Side-chain edits to a minibinder against an Enterobacterales ankyrin repeat protein

The target was an ankyrin repeat domain-containing protein from Enterobacterales, or possibly one domain of it.

Target sequence: MKTLTDILKTKNTIEIEKFINENHVLEEDFYIDEVANIFHVVLLTKQYKSYEVARMLTKYFDINKQDKAGKTVLFYAVLMGNTEAVKFFISAGGDVSIKDNQGRKAADQITLLDLQNASSMSRVLLSAEK

Starting binder sequence: SRKEVIKRMRKEIREIIEDLEEAIKNGKIELEILNIAEKKLSAVYSYLDENLVHEYDRLIDRAMYKLLVVMAQGTASEKDFREIISFLREILAN

The two are predicted to dock like this:
Amino acid sequence: MKTLTDILKTKNTIEIEKFINENHVLEEDFYIDEVANIFHVVLLTKQYKSYEVARMLTKYFDINKQDKAGKTVLFYAVLMGNTEAVKFFISAGGDVSIKDNQGRKAADQITLLDLQNASSMSRVLLSAEK
Amino acid sequence: SRKEVIKRMRKEIREIIEDLEEAIKNGKIELEILNIAEKKLSAVYSYLDENLVHEYDRLIDRAMYKLLVVMAQGTASEKDFREIISFLREILAN
């Protein structure tokens, strides 16, 4: 029997979408623990990364979903210095201004860590704020 | 060989655990140590992927996610380090 993990490895949007619809997939069905969501899996892990799959998934799951700490996937993309995932989040209509449970925005992750790409990341995030 | 790839993975994971345990022992609970650990674990993941070893992917993703959650908190405690070590030890247990 195929699992969600097995079908995500295919990176085939048609087969993954069919699986989601036929199995009534819930966000908690992903193998990353209760603080992760599907967008962390498809944007920020090497094995499952696919922007095409991520785009399709926005039809079913909220790109702005907050984990138990109030953080969106954007927080983790910024912390990793992954500007491509940040640009995807913005292009998918993600809200860069969402604050975590400590009142911090994803952009505040730059000042917490000394990122090598801090100026480029800052520019991308500032341009998305309205 | 697959056995040699897994042997190297286990060695690298053990070294990450030792780094974190050393930090606890010396009272140096710092985010920079977690940043180094994240880079080492990411390198382990890339190595496994290049050699088509995938059975550890779920456990490595869990450990990586826990590292990132703690780093995102902006502060870290000894408890945070011990929880990360626990996830890494789970990789070694399998």

All structures and outcomes described here were computed, and none was measured.

Round 1 changed Y to T at binder position 45, in helix 2, and the variant ranked about level with the starting design. Y45 had only grazed target Q47, and T45 made similarly faint contact with target L44. The aromatic ring apparently contributed little at this stage, and the starting design was retained.

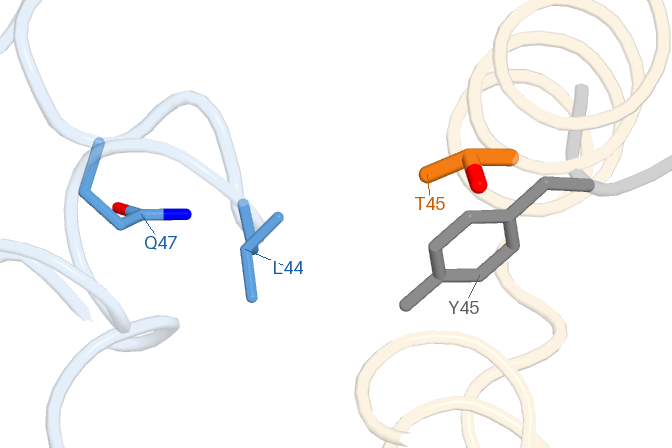
Y to T at position 45, with the old side chain in gray, the new one in orange and target L44 and Q47 in blue. Dashes in these pictures mark polar contacts in a single prediction; a bond that most other predictions lack is treated as absent in the text.

Round 2 combined R to E at position 58 with M to I at position 71, both in helix 3, and the variant was predicted to bind worse. Binder R58 had brushed target Y31, while M71 had rested against target L79. The edited binder could not be placed reliably on the target, and this round alone could not separate the two effects. Neither edit was kept.

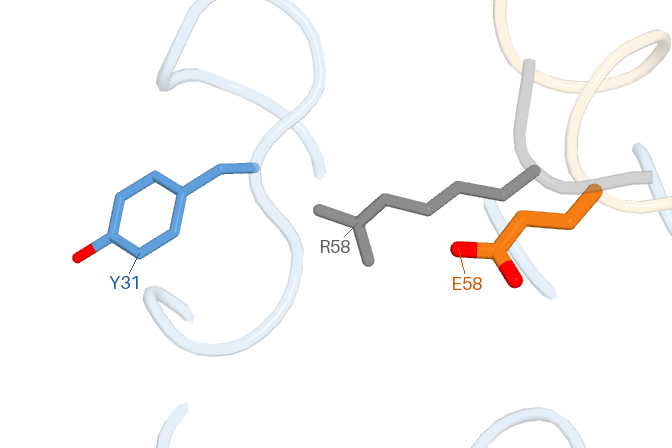
R to E at position 58, shown with target Y31.

In round 3, M to I at position 71 was made alone and scored below the starting design. The binding position was again uncertain, so this edit was enough to cause a decline, leaving the effect of E58 unknown. Isoleucine branches close to the backbone and may have been unable to fit against target L79 as the longer, flexible methionine did. M71 stayed.

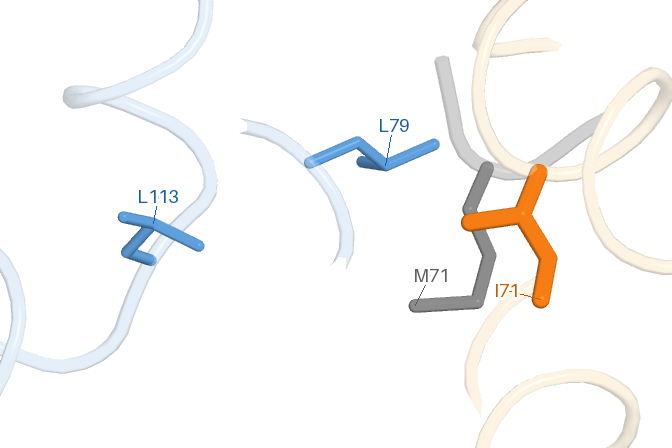
M to I at position 71, shown with target L79 and L113.

Round 4 changed S to E at position 46, in helix 2, and predicted binding was essentially unchanged. The serine had scarcely reached target K46, whereas the glutamate formed a salt bridge with it. The cost of ordering and partly dehydrating a long charged side chain may have offset that attraction. The edit was not carried forward.

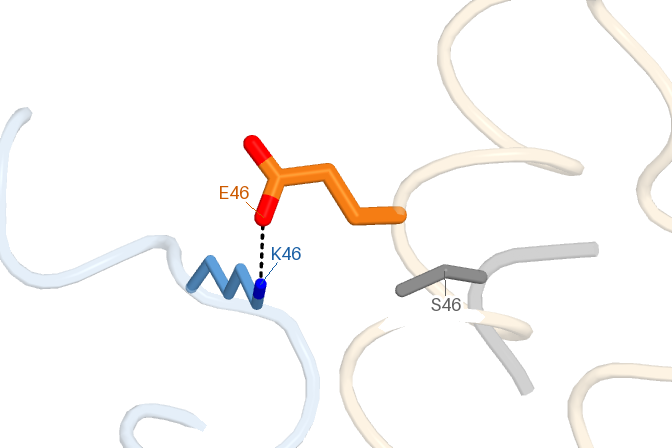
S to E at position 46, shown with target K46.

With L to D at position 31, in helix 2, the round 5 variant ranked worse and was dropped. Binder L31 had no persistent contact with the target, and the variant gave no dependable model of the complex, so the contacts did not explain the result. Aspartate is a poorer helix former than leucine and may have disturbed the binder's own structure.

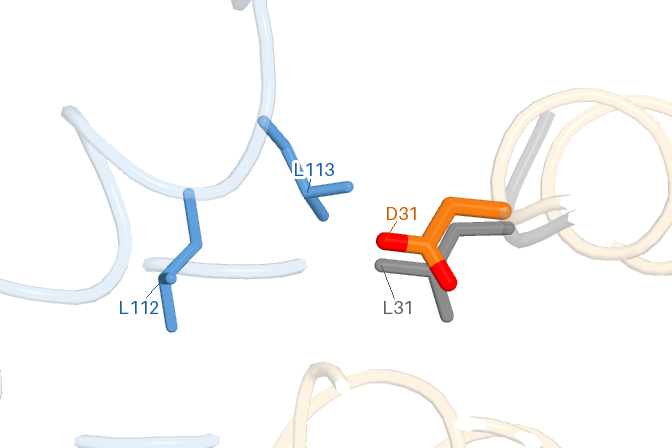
L to D at position 31, with the variant superimposed on the earlier design's pose and target L112 and L113 drawn.

Round 6 changed A to E at position 72, in helix 3, and predicted binding was weaker. The alanine's methyl group had sat against target K71 and Y76, but with glutamate the binder had no well-defined placement. Any attraction to the nearby lysine was evidently insufficient, possibly because the site had little room for a longer side chain. Alanine was retained.

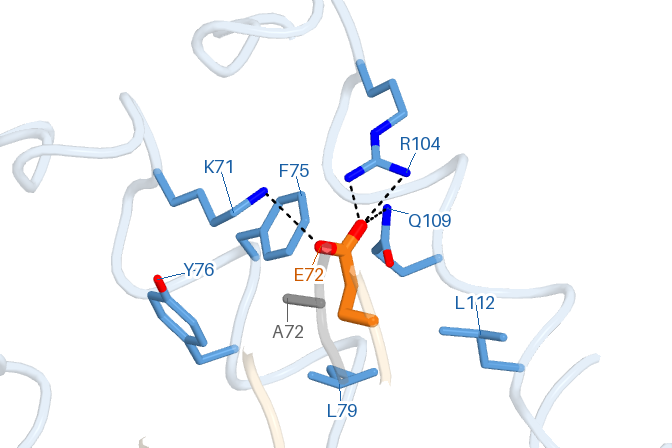
A to E at position 72, shown with target K71, F75, Y76, L79, R104, Q109 and L112.

Round 7 changed E to F at position 38, in helix 2, and the modelled interface improved. Binder E38 had made no lasting contact with the target, whereas F38 lay against target M80. Aromatic rings pair well with methionine, and the edit probably covered nonpolar surface that a charged residue had left unused. This variant became the best design so far.

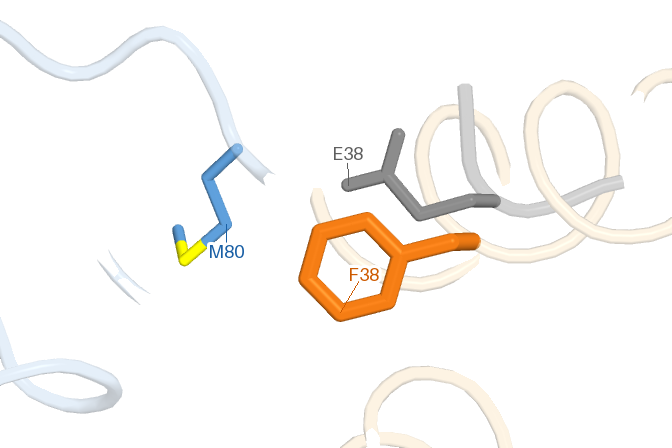
E to F at position 38, shown with target M80.

In round 8, R to K at position 58, in helix 3, left the ranking about where it was. The arginine's marginal contact, now with target T3, disappeared, and the lysine found no regular partner. A close approach between the negative charges of binder D57 and target D6 also disappeared. Neither change seemed to have much net effect, and R58 was retained.

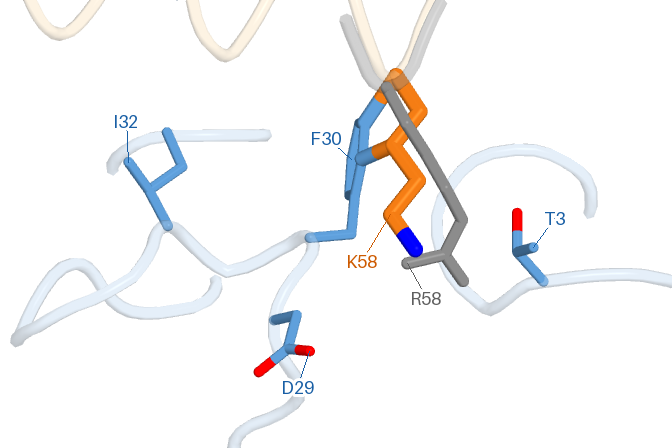
R to K at position 58, shown with target T3, D29, F30 and I32.

Round 9 changed S to D at position 46, in helix 2, and the variant scored above the best design so far. A salt bridge to target K46 replaced the serine's faint contact. Elsewhere, binder E32 came to rest against target L113, and binder F38 gained contact with target L44. Glutamate had formed the same bridge without benefit in round 4, so charge alone was an incomplete explanation. The shorter aspartate may have seated helix 2 more favorably, although F38 was also present this time. D46 was carried forward with F38.

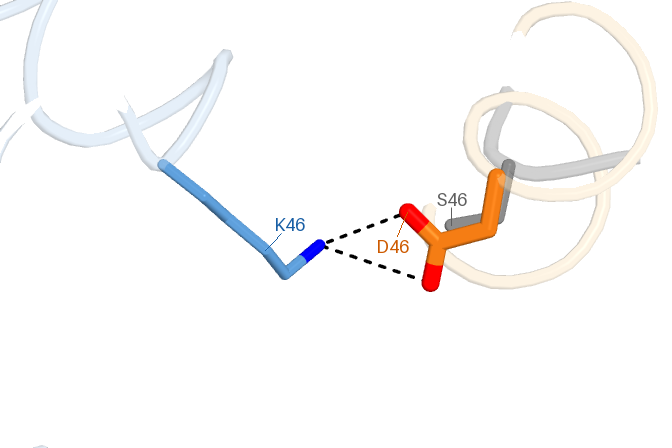
S to D at position 46, shown with target K46.

Round 10, F to L at position 87 in helix 4, made no clear difference to predicted binding. Neither residue had a sustained contact with the target, and the binder appeared to tolerate a smaller hydrophobic side chain there. The edit was not adopted.

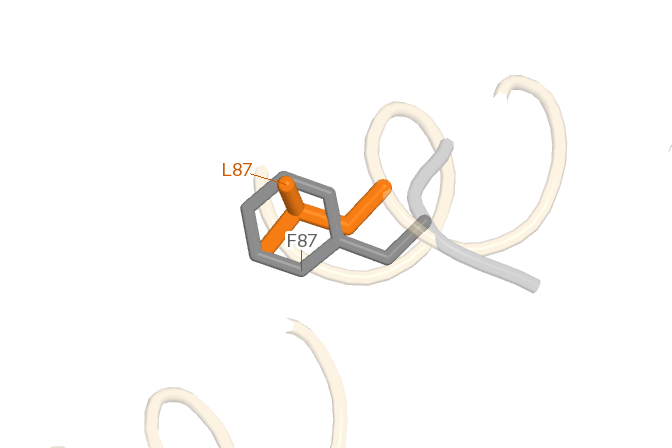
F to L at position 87, with no target residue near enough to be drawn.

Round 11 changed L to K at position 68, in helix 3, and the variant ranked far worse. Binder L68 had nestled against target Y76 and M80, while the lysine variant could not be positioned with confidence. The likely cause was a positive charge placed against a largely nonpolar patch, where it would lose water without gaining a partner. L68 was kept.

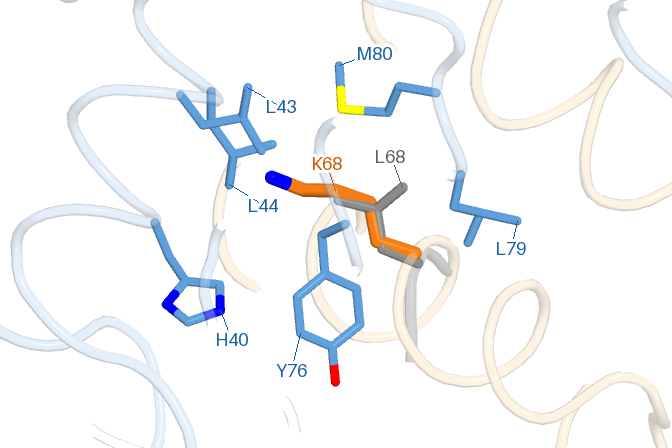
L to K at position 68, with the variant superimposed on the earlier design's pose and target H40, L43, L44, Y76, L79 and M80 drawn.

After A to M at position 72 in round 12, predicted binding was much weaker. Alanine had fitted against target K71 and Y76, and methionine left the arrangement of the complex unresolved. Both a charged and a nonpolar replacement had now fared poorly, which pointed to size as the shared problem. The edit was discarded.

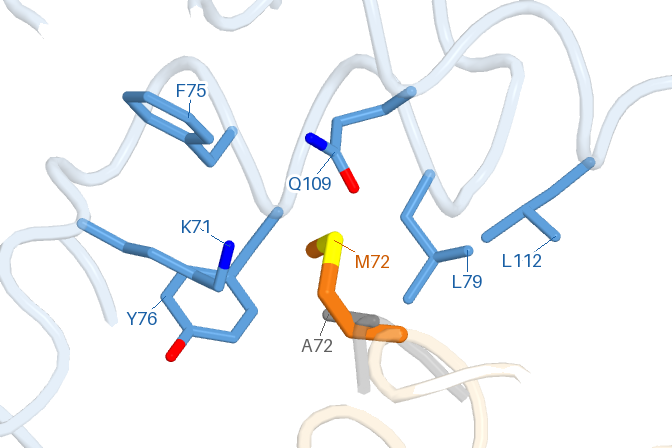
A to M at position 72, shown with target K71, F75, Y76, L79, Q109 and L112.

Round 13 paired D to I at position 61 with A to S at position 72, both in helix 3, and the variant was predicted to bind far better. Binder D61 had only skimmed target T5, I32, L44 and T45, whereas I61 settled against I32 and T45. S72 kept the alanine's contacts with target K71 and Y76. In a binder loop, H54 also came against target K9 and formed a hydrogen bond with it. Replacing a carboxylate with a hydrophobic group beside nonpolar target side chains was a plausible source of the gain, but neither edit was tested alone, so credit could not be assigned. Both entered the best design so far.

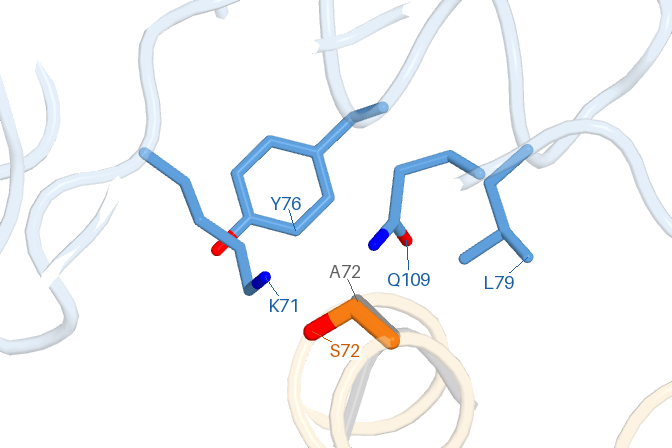
A to S at position 72, shown with target K71, Y76, L79 and Q109.

In round 14, S to W at position 72 scored far below the best design so far. Tryptophan kept the contact with target K71 and reached target F75, L79 and Q109, but lost the serine's contact with Y76. The bulky ring probably prevented helix 3 from sitting closely, so touching more of the target did not amount to a better fit. S72 remained.

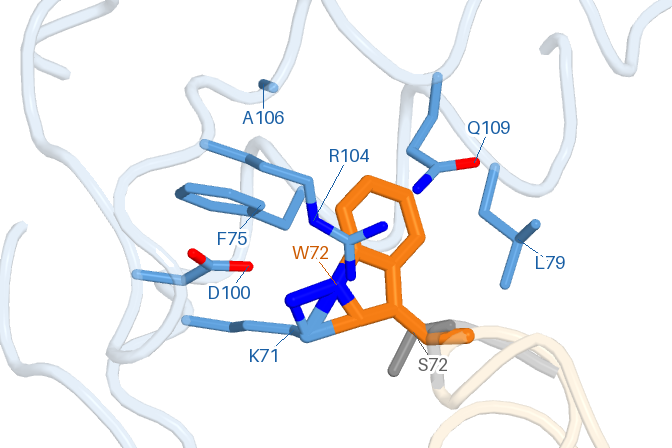
S to W at position 72, shown with target K71, F75, L79, D100, R104, A106 and Q109.

Round 15 changed S to G at position 72, and the ranking hardly moved. In place of the serine's packing against target K71 and Y76, glycine made only glancing contacts with K71, L79 and Q109. That the side chain could be removed at no clear cost suggested that smallness mattered more here than any particular contact. Serine was retained.

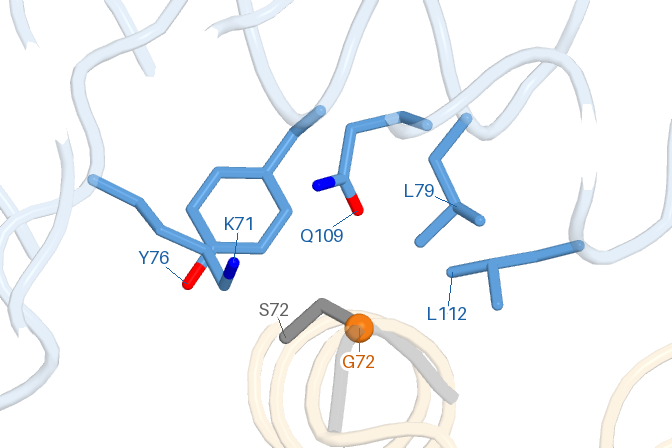
S to G at position 72, shown with target K71, Y76, L79, Q109 and L112.

Round 16 changed Y to Q at position 45, in helix 2, and the variant scored on a par with the best design so far. By this stage binder Y45 was hydrogen-bonded to target K9 and leaned on target T45. Glutamine instead formed hydrogen bonds with target K46 and the backbone of target L44, while binder H54 lost both its hydrogen bond and its packing with K9. The gains and losses may have roughly cancelled, and Y45 stayed.

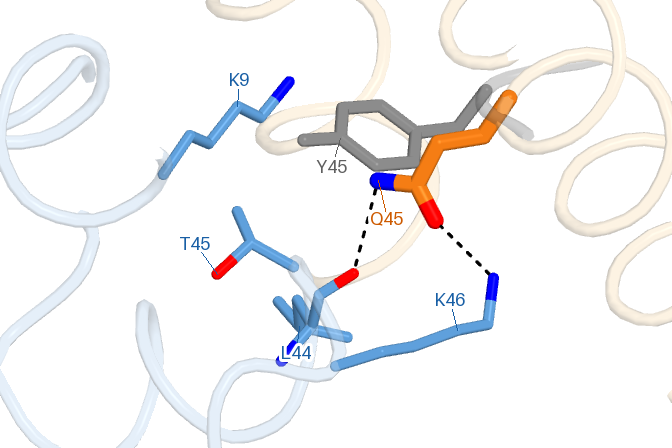
Y to Q at position 45, shown with target K9, L44, T45 and K46.

With S to M at position 72 in round 17, the modelled interface deteriorated. Methionine preserved the contacts with target K71 and Y76 and added F75, L79 and Q109, but binder Y65 lost its hydrogen bond to target D67. Making room for the larger residue may have shifted helix 3 enough to disturb an interaction two turns away. The edit was rejected.

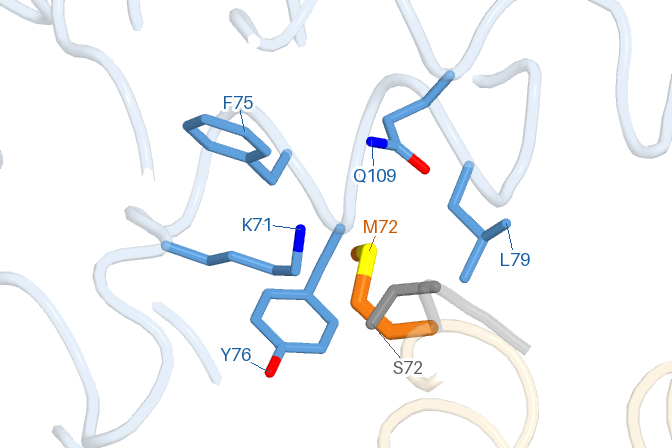
S to M at position 72, shown with target K71, F75, Y76, L79 and Q109.

Round 18 changed I to V at position 61, in helix 3, and predicted binding was about the same. Isoleucine had lain against target I32 and T45, while valine met target Y31 and L44. This part of the target seemed able to accept either branched hydrophobic residue through different contacts. I61 was kept.

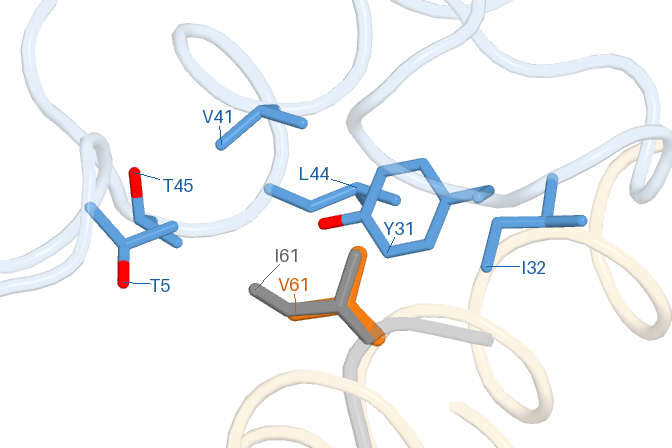
I to V at position 61, shown with target T5, Y31, I32, V41, L44 and T45.

In round 19, H to D at position 54, in a binder loop, produced no appreciable change in rank. The histidine's hydrogen bond and packing with target K9 were lost, and the aspartate lay near the like charge of target D6. These contacts would have suggested a penalty and did not explain the neutral result. H54 was retained.

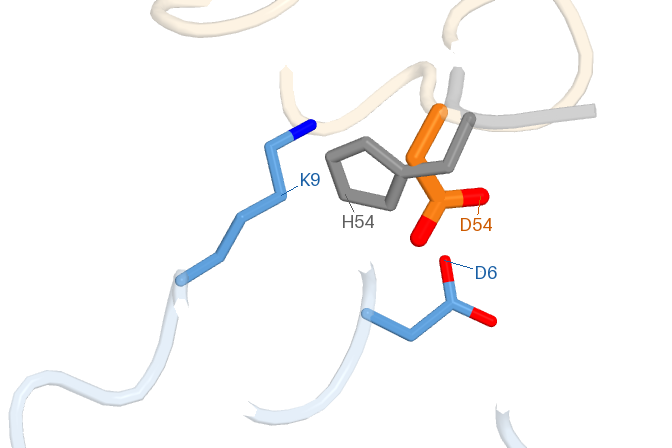
H to D at position 54, shown with target D6 and K9.

The best design overall was the round 13 variant, which carried E to F at position 38, S to D at position 46, D to I at position 61 and A to S at position 72. It ranked far better than the starting design, and its interface was predicted with confidence.

Final binder sequence: SRKEVIKRMRKEIREIIEDLEEAIKNGKIELEILNIAFKKLSAVYDYLDENLVHEYDRLIIRAMYKLLVVMSQGTASEKDFREIISFLREILAN

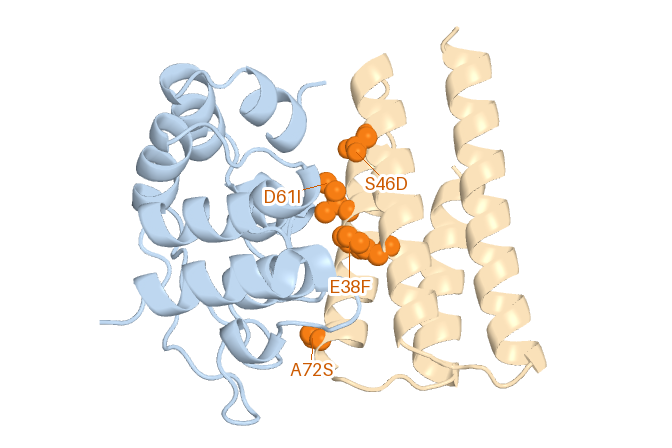
The whole final complex, with the target in pale blue, the binder in pale orange and the side chains that differ from the start as orange spheres.

Taken together, the predictions favored a binder that covered the target's nonpolar surface with hydrophobic side chains from helices 2 and 3. Binder F38 met target L44 and M80, binder L68 met target Y76 and M80, and binder M64 and V69 lay against target L44 and Y76, respectively. Binder Y65 combined ring contacts to target I32, H40 and Y76 with a hydrogen bond to target D67. The edits supported an aromatic residue at position 38, a nonpolar one at 68 and either isoleucine or valine at 61, although the gain at 61 was never separated from the edit at 72. Positions 64, 65 and 69 were not varied, so their roles rested on modelled contacts alone.

Around this patch, the favored design offered polar and acidic partners to the target's lysines. Binder D46 and S42 engaged target K46, and binder Y45, D49, H54 and D57 gathered around target K9. Aspartate at position 46 improved the ranking, whereas glutamate, tried in an earlier design, did not. Positions 45 and 54 tolerated the replacements tried, as did 58 with lysine and 87 with leucine.

At binder position 72, facing target K71 and Y76, the predictions favored a small residue such as serine, alanine or glycine, and disfavored glutamate, methionine and tryptophan, even where the larger side chain added contacts. They also argued against lysine at position 68, isoleucine in place of methionine at position 71 and aspartate in place of leucine at position 31.